Designing an antibody against bdelloid glutaredoxin-2

A tyrosine, lying with a proline between two cysteines, marks this site on mitochondrial glutaredoxin-2 from Bdelloidea. The binder is an antibody Fv. Every structure and binding effect described here is predicted by computation, not measured.

Target sequence: MALNSSLSAADHIQKLIHDYPVVIFSKSNCPYCNKAKKILSKYTLDNKYYVLELNQLSNTDEYQTELQKLTNDRTVPRIFIDGKCIGDEEDLENLEKTGDLKKQLEAIKDL

Starting design: VH: QITLKESGPTLVKPTQTLTLTCTFSGFSLFNDDVAVSWIRQPPGKALEWLASILWDDDKYNNPSLKSRLTVTKDTSKNQVVLTMTNMDPVDTATYYCARGFDDSSSRGLFGVWGQGTLVTVSS VL: DIQMTQSPSSLSTSVGDRVTITCRASQGISDYLAWYQQKPGKAPKLLIYAADFLQSGVASRFSGSGSGTDFTFTISSLQPEDVATYFCQQYKSPPYTFGQGTKLEIK

Predicted structure:
């Protein structure tokens, strides 16, 4: 799939969270982004999981501005499951500790 | 490869102003939520964080030194400059610049350091 | 300001031994705790962040644990190249503060 500069940051974010059950908006050398990815790596998500590395884009600020509008927080990681923002790494870790993350991910078909 | 290097005078007299330049390569203060920070270490003592400056010109100074510190950047030259007024012999230390990480939770986490420069304050 | 207190201040042990260093924060810092290694005349090197997350390229004999106020750094089997001073650092809030260090020597 070739997502190009013709999609606005807003449209691209909406497409990703619609098309993928699990989405992380991330920066590639962000420590807590890496910790979040490690938590998710415990699960076999295959084509259900998408990582967008914002620092590799030419318009990083546009994405973070749209994430602020959508979730009231522009910071990374921003994590979506089934189109809903679950928050950052701390929120993901809390779901993992309670077993709720496993339940949410197992509810995704074809896992 | 990310590198940082400190430059400036190694000997300063009491009451003088110290100006140190951090020149870095392998990253830019454009489009990243990265901080460049100054940290010092007096001989045989603990590290002390001095100041940080972000890509958006947001600045954080150690409150204990707030009135003495100015940090500025020149993104086109990949440089950050520390100015510290009214130097005193207790300010003798190795001064480091360091790069943080590009997320809000780890701005005070120092991942890549310069080699450091010893600044001696002596009459 | 959040004070970081390390124990012990120095430690002398043998190659192959398990090394444990502790760090206490004067108030809760969640997991915003890093460990650095510093060899004489060199800049610190980040080993561990988020209390227990090993930095890329760091040997697996290094580990960390803890949350809140009490943190532990461990070298599972001391190697000769591990002779250094080790520092903890909180990065929850400015001013970012360091422990006074633990000097590790081989006897």
């Amino acid at each position: 799939m070739a997502l190009n500069s013709s999609l606005s940051a807003a449209d691209h974010i909406q497409k990703l969270i619609h098309d993928y059950p699990v989405v992380i908006f991330s920066k590639s050398n962000c420590p807590y982004c890496n910790k979040a990815k490690k938590i998710l790596s415990k699960y076999t998500l295959d084509n259900k999981y998408y990582v967008l590395e914002l620092n590799q884009l030419s318009n990083t600020d546009e994405y973070q501005t749209e994430l602020q509008k959508l979730t009231n927080d522009r910071t990374v990681p921003r994590i979506f499951i089934d189109g809903k923002c679950i928050g950052d790494e701390e929120d993901l870790e809390n779901l993992e500790k309670t077993g709720d993350l496993k339940k949410q991910l197992e509810a995704i078909k074809d896992l | 490869q990310i590198t940082l290097k400190e430059s400036g005078p190694t000997l300063v007299k009491p009451t003088q102003t110290l100006t140190l330049t951090c020149t870095f390569s392998g990253f830019s203060l454009f489009n990243d939520d990265v901080a460049v920070s100054w940290i010092r270490q007096p001989p045989g003592k603990a590290l002390e964080w001095l100041a940080s400056i972000l890509w958006d010109d947001d600045k954080y100074n150690n409150p204990s030194l707030k009135s003495r510190l100015t940090v500025t950047k020149d993104t086109s030259k990949n440089q950050v400059v520390l100015t510290m007024t009214n130097m005193d012999p207790v300010d003798t230390a190795t001064y480091y610049c360091a790069r943080g990480f590009d997320d809000s939770s780890s701005r005070g986490l120092f991942g890549v350091w310069g080699q450091g420069t010893l600044v001696t304050v002596s009459s | 300001d959040i004070q970081m207190t390390q124990s012990p201040s120095s430690l002398s042990t043998s190659v192959g031994d398990r090394v444990t260093i502790t760090c206490r924060a004067s108030q809760g810092i969640s997991d915003y705790l890093a460990w650095y290694q510093q060899k004489p005349g060199k800049a610190p090197k980040l080993l561990i962040y988020a209390a227990d997350f090993l930095q890329s390229g760091v040997a697996s004999r290094f580990s960390g644990s803890g949350s809140g106020t009490d943190f532990t750094f461990t070298i599972s089997s001391l190697q000769p190249e591990d002779v250094a001073t080790y520092f903890c650092q909180q990065y929850k809030s400015p001013p970012y503060t360091f422990g006074q260090g633990t000097k590790l020597e081989i006897k």

Numbering is sequential along each chain, and binder residues are marked heavy or light. Initially, the third heavy loop lies against target C30, P31 and Y32, while heavy D33 pairs with target K27. Each round alters the parent sequence, the best design so far, and is judged against it.

Round 1. What do heavy W55F and S105I do together with light Y32K and Y49V?

Result: Predicted affinity increases, and all four substitutions are kept. Heavy I105 and light K32 still meet target Y32, light V49 still meets target P31, and heavy position 55 remains without a stable contact. Isoleucine may offer the tyrosine ring more nonpolar surface than serine, but its contribution is not isolated.

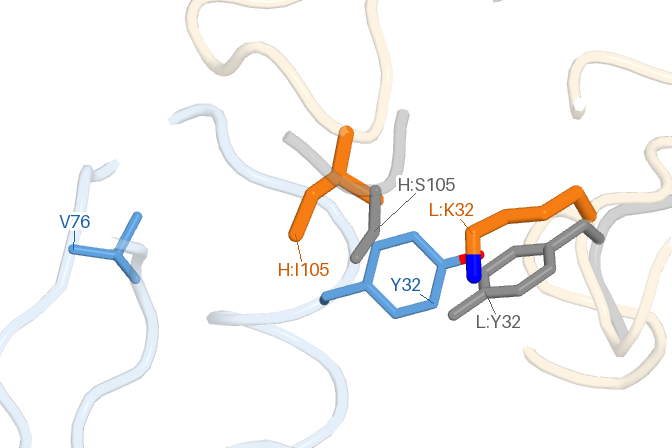
Heavy S105I and light Y32K near target Y32 and V76, with old side chains gray, new ones orange and target residues blue. In every panel, a dashed line is a polar contact in that particular model; some don't hold up in repeat predictions, and the text doesn't count them.

Round 2. What follows from heavy L29S and F30L?

Result: The pair increases predicted affinity and joins the parent sequence. Neither position, in the first heavy loop, touches the target consistently before or after, so contacts leave the gain unexplained.

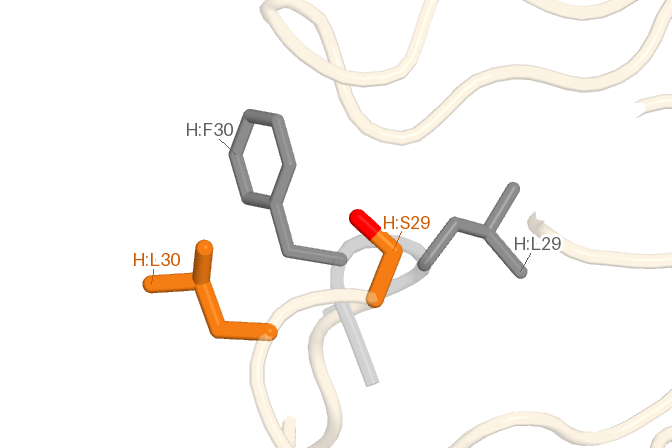
Heavy L29S and F30L, with no target residue close enough to draw.

Round 3. How do light K32M and D52R fare?

Result: Predicted affinity decreases sharply. Light K32 had rested on target Y32, and light D52 had formed a salt bridge with target K35. The variant cannot be placed reliably; reversing a charge beside that lysine may contribute.

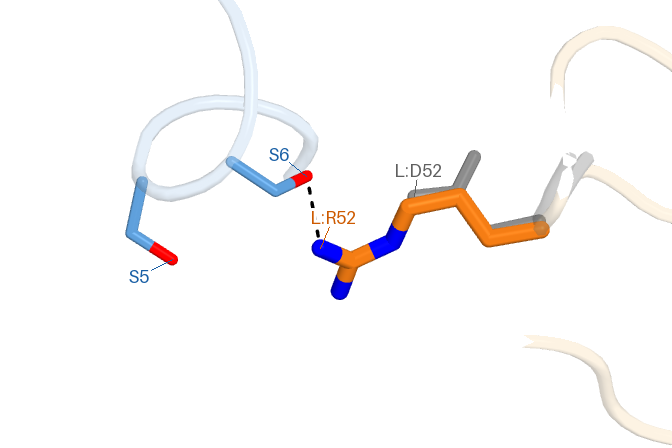
Light D52R near target S5 and S6, with the old binder laid onto the new pose.

Round 4. What about heavy D102F and D103F?

Result: There is a large decrease in predicted affinity. The aspartates had lain against target K27, N29 and C30, and no dependable pose emerges with phenylalanines. The rings may be too bulky here.

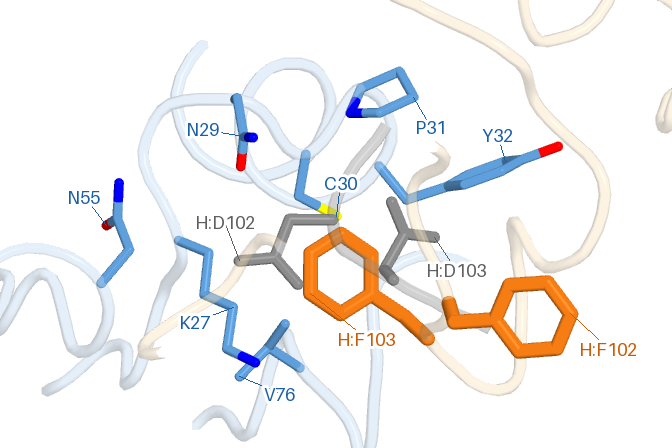
Heavy D102F and D103F around target K27, N29 and C30.

Round 5. What happens with heavy N31Y, V34A and G111V?

Result: Predicted affinity increases, so all three carry forward. Heavy V111 reaches target P31, which glycine did not, plausibly covering its nonpolar ring. Heavy Y31 only grazes target D61, and heavy A34 has no lasting contact. The binder also shifts, bringing heavy F101 onto target C30, so the credit cannot be assigned to one substitution.

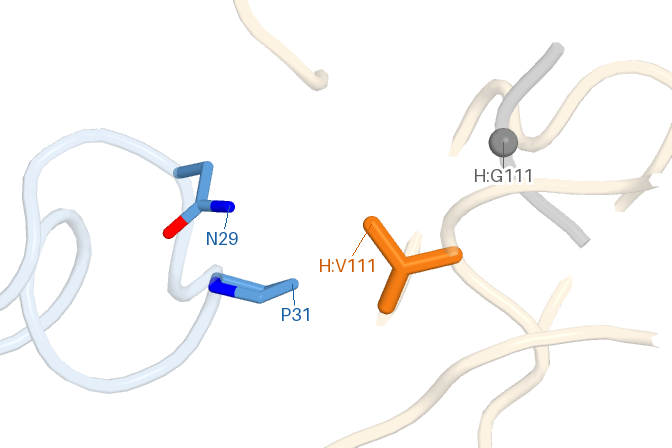
Heavy G111V beside target N29 and P31.

Round 6. How does the design respond to heavy S28T and R99E?

Result: Predicted affinity is about unchanged, and the parent sequence stays. Heavy E99 removes a positive charge near target K27 and brushes target N29, while heavy T28 skims target N55 and L57. Heavy I105 loses contact with target D88, perhaps offsetting any relief.

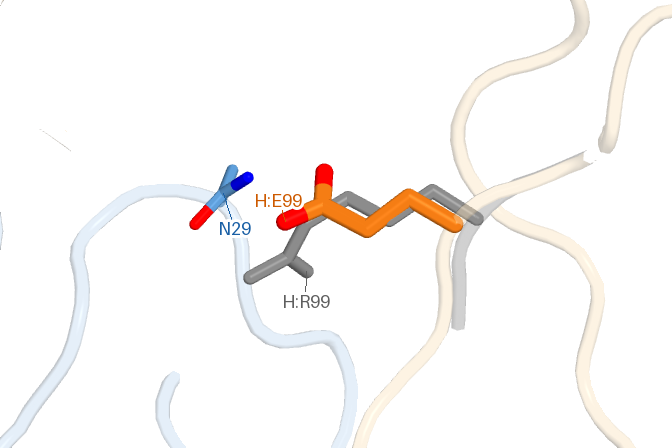
Heavy R99E beside target N29.

Round 7. What comes of heavy F101V and D102Y?

Result: These decrease predicted affinity. Heavy F101 had spanned target K27, N29, C30 and P31, whereas valine reaches only the cysteine. Heavy Y102 settles against target T75, apparently without making up the loss.

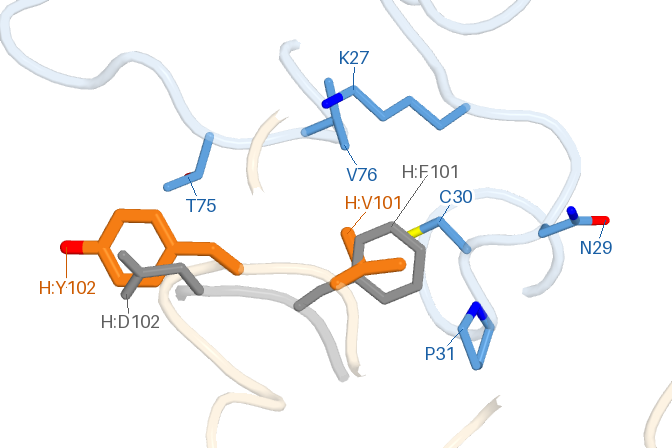
Heavy F101V and D102Y near target K27, C30, P31 and T75.

Round 8. What if heavy D33H and F55D accompany light K32W and A50E?

Result: Predicted affinity decreases steeply, with no trustworthy pose. The substitutions remove the charges that paired heavy D33 with target K27 and light K32 with target E90. They also put acids where heavy F55 met target R74 and light A50 met target K35. Any of these could matter.

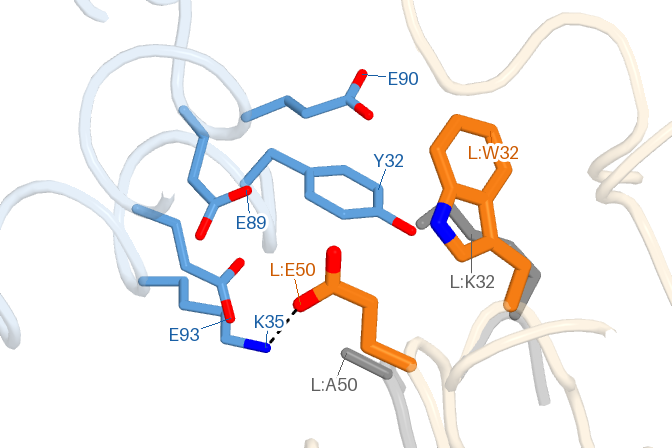
Light A50E and K32W near target Y32, K35 and E90.

Round 9. Where do heavy Y31F, S106N and V111I lead, combined with light V49L?

Result: A large decrease in predicted affinity follows. Heavy N106 adds a hydrogen bond to the backbone of target Y32, while heavy F31 has no stable contact. Heavy I111 and light L49 remain on target P31, but light Q55 leaves it. Crowding is possible, though the contacts hardly explain so large a loss.

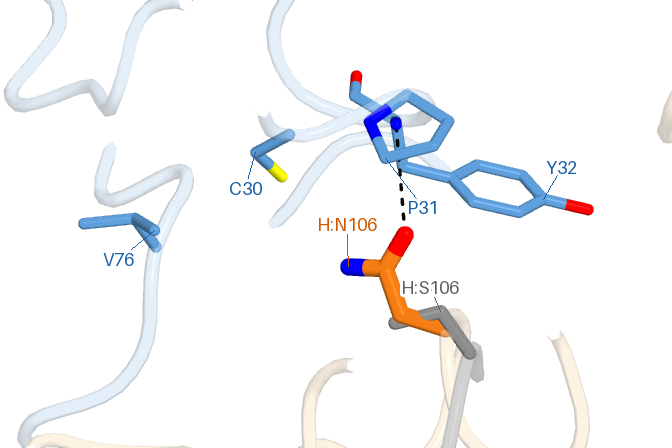
Heavy S106N near target C30, P31, Y32 and V76.

Round 10. What is the effect of heavy Y31M and D103W?

Result: Predicted affinity decreases greatly. Heavy D103 had touched target T75; tryptophan instead lies across target N29 through Y32, and heavy M31 holds no contact. The binder moves, and heavy D33 loses its salt bridge to target K27, suggesting that the extra bulk disrupts a better arrangement.

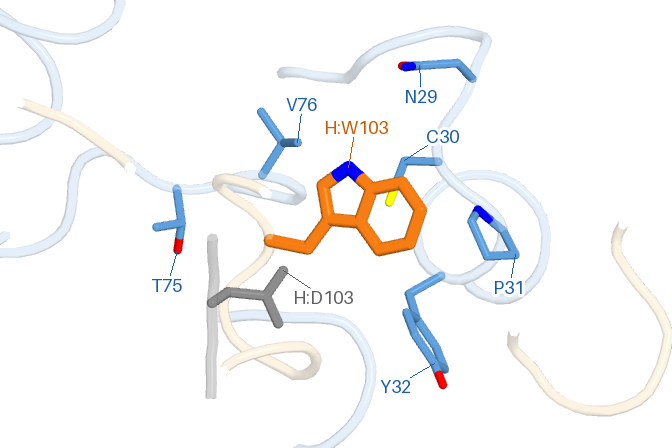
Heavy D103W near target N29, P31, Y32 and T75.

Round 11. How about heavy Y31N and I105N?

Result: Predicted affinity holds roughly level, and neither is adopted. Heavy N105 stays on target Y32 and hydrogen-bonds to target D88, which may compensate for lost packing against target E90. Heavy position 31 remains peripheral.

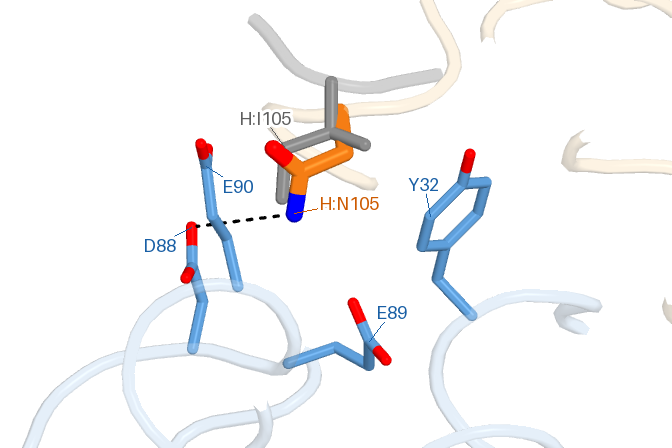
Heavy I105N near target Y32, D88 and E90.

Round 12. What do heavy F101Y, S106Y and L109M bring?

Result: They sharply decrease predicted affinity. Heavy F101 had covered the stretch from target K27 to P31, with heavy S106 and L109 against target Y32. The variant's placement is uncertain, perhaps because the tyrosines lack room.

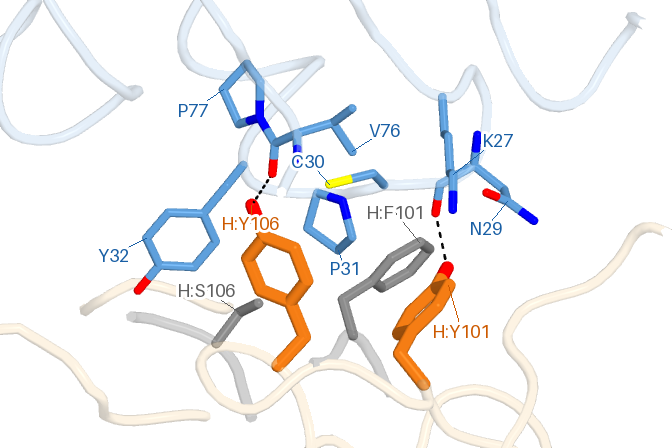
Heavy F101Y and S106Y near target K27, P31 and Y32.

Round 13. What happens when heavy L109Q joins light F53M?

Result: Predicted affinity decreases by a wide margin. Glutamine only brushes target Y32, where leucine had packed. Methionine keeps target N34 but loses K35 and K38 on the same target helix, and the binder shifts. The phenylalanine ring probably suits the lysines' long hydrocarbon stems.

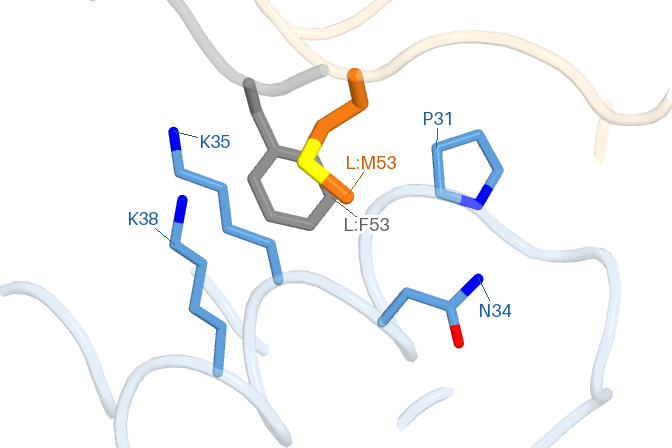
Light F53M near target N34, K35 and K38.

Round 14. How do heavy D33K and light K32L compare with the parent sequence?

Result: The decrease in predicted affinity is large, and no reliable pose is found. Lysine replaces the acidic partner of target K27, and leucine cannot form a salt bridge with target E90. Lost charge pairing is a likely cause.

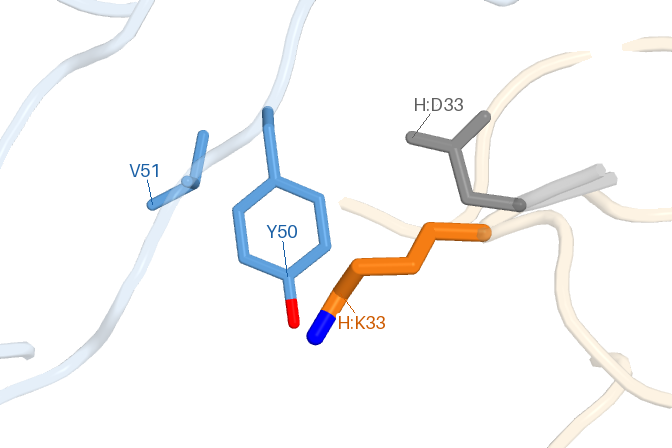
Heavy D33K near target Y50 and V51, with the old binder laid onto the new pose.

Round 15. What about heavy D32T and D33N?

Result: Predicted affinity decreases. Heavy position 32 has no stable contact either way. Heavy N33 gives up the salt bridge to target K27 and the hydrogen bond to target Q64. Since asparagine resembles aspartate in size, the charge seems to matter.

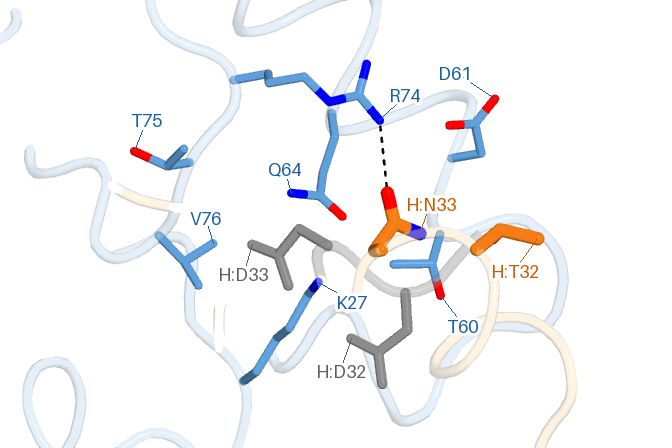
Heavy D32T and D33N near target K27, Q64 and R74.

Round 16. What follows from heavy F101R, I105M and V111L?

Result: Together they decrease predicted affinity. Heavy R101 puts positive charge near target K27 and packs only against target C30, probably a poor exchange for the ring. Heavy M105 and L111 retain target Y32 and P31 respectively, but light K32 loses its salt bridge to target E90.

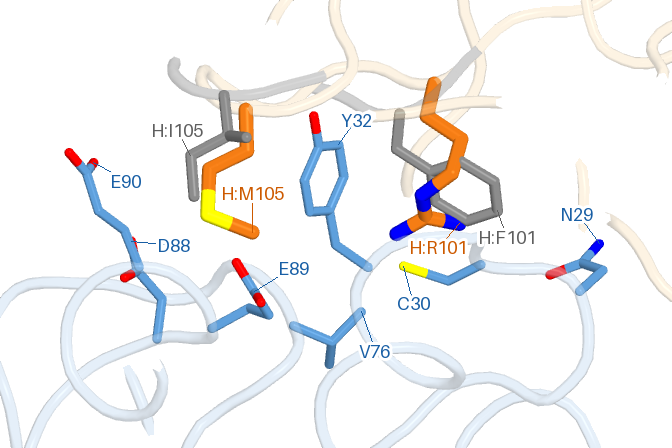
Heavy F101R and I105M near target C30, Y32, D88 and E89.

Round 17. What do heavy R99Q and D103S do?

Result: Predicted affinity increases, and both are kept. Glutamine removes the positive charge near target K27, while serine stays on target T75. Heavy D33 gains contact with target T75 and trades its hydrogen bond to target Q64 for one to the backbone of target V76. Reduced repulsion may help, but round 6 also removed the arginine without a gain, so the smaller, neutral serine may matter too.

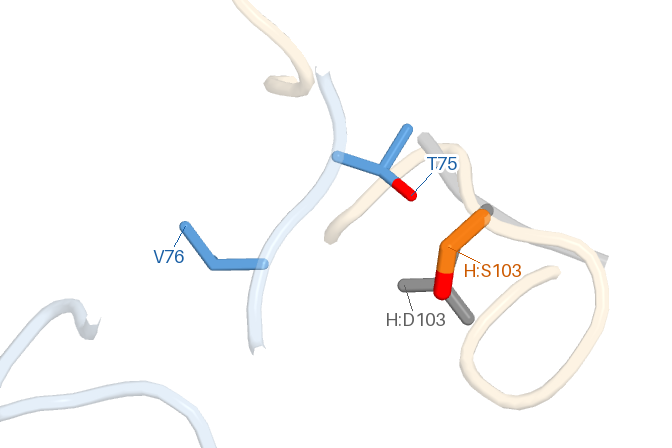
Heavy D103S beside target T75 and V76.

Round 17 gives the best design overall, with a confidently modelled interface and a large increase in predicted affinity over the start. It carries the substitutions from rounds 1, 2, 5 and 17.

Final design: VH: QITLKESGPTLVKPTQTLTLTCTFSGFSSLYDDAAVSWIRQPPGKALEWLASILFDDDKYNNPSLKSRLTVTKDTSKNQVVLTMTNMDPVDTATYYCAQGFDSSISRGLFVVWGQGTLVTVSS VL: DIQMTQSPSSLSTSVGDRVTITCRASQGISDKLAWYQQKPGKAPKLLIVAADFLQSGVASRFSGSGSGTDFTFTISSLQPEDVATYFCQQYKSPPYTFGQGTKLEIK

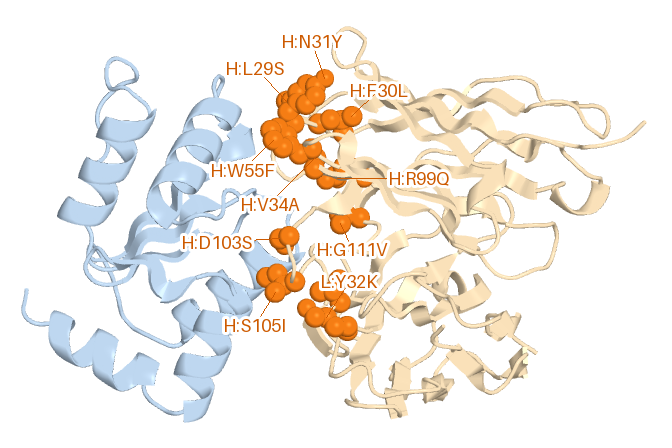
The whole final complex, with the target pale blue, the binder pale orange and side chains that differ from the start as orange spheres.

What does this target want from a binder? The predictions favor nonpolar cover around its proline and tyrosine: heavy F101, heavy V111 and light V49 on target P31, and heavy I105 and L109 on target Y32, to which light Y91 hydrogen-bonds. Asparagine also appears tolerated at heavy position 105. Around this core, they favor an acid at heavy 33 for target K27, a lysine at light 32 for target E90, a ring at light 53 along target K35 and K38, and neutral polar residues at heavy 99 and 103.

Because substitutions came in groups, these preferences are inferences. The predictions argue against breaking either salt bridge, giving up the rings of heavy F101 or light F53, placing positive charge near target K27, and putting bulky aromatics at heavy 103 or 106.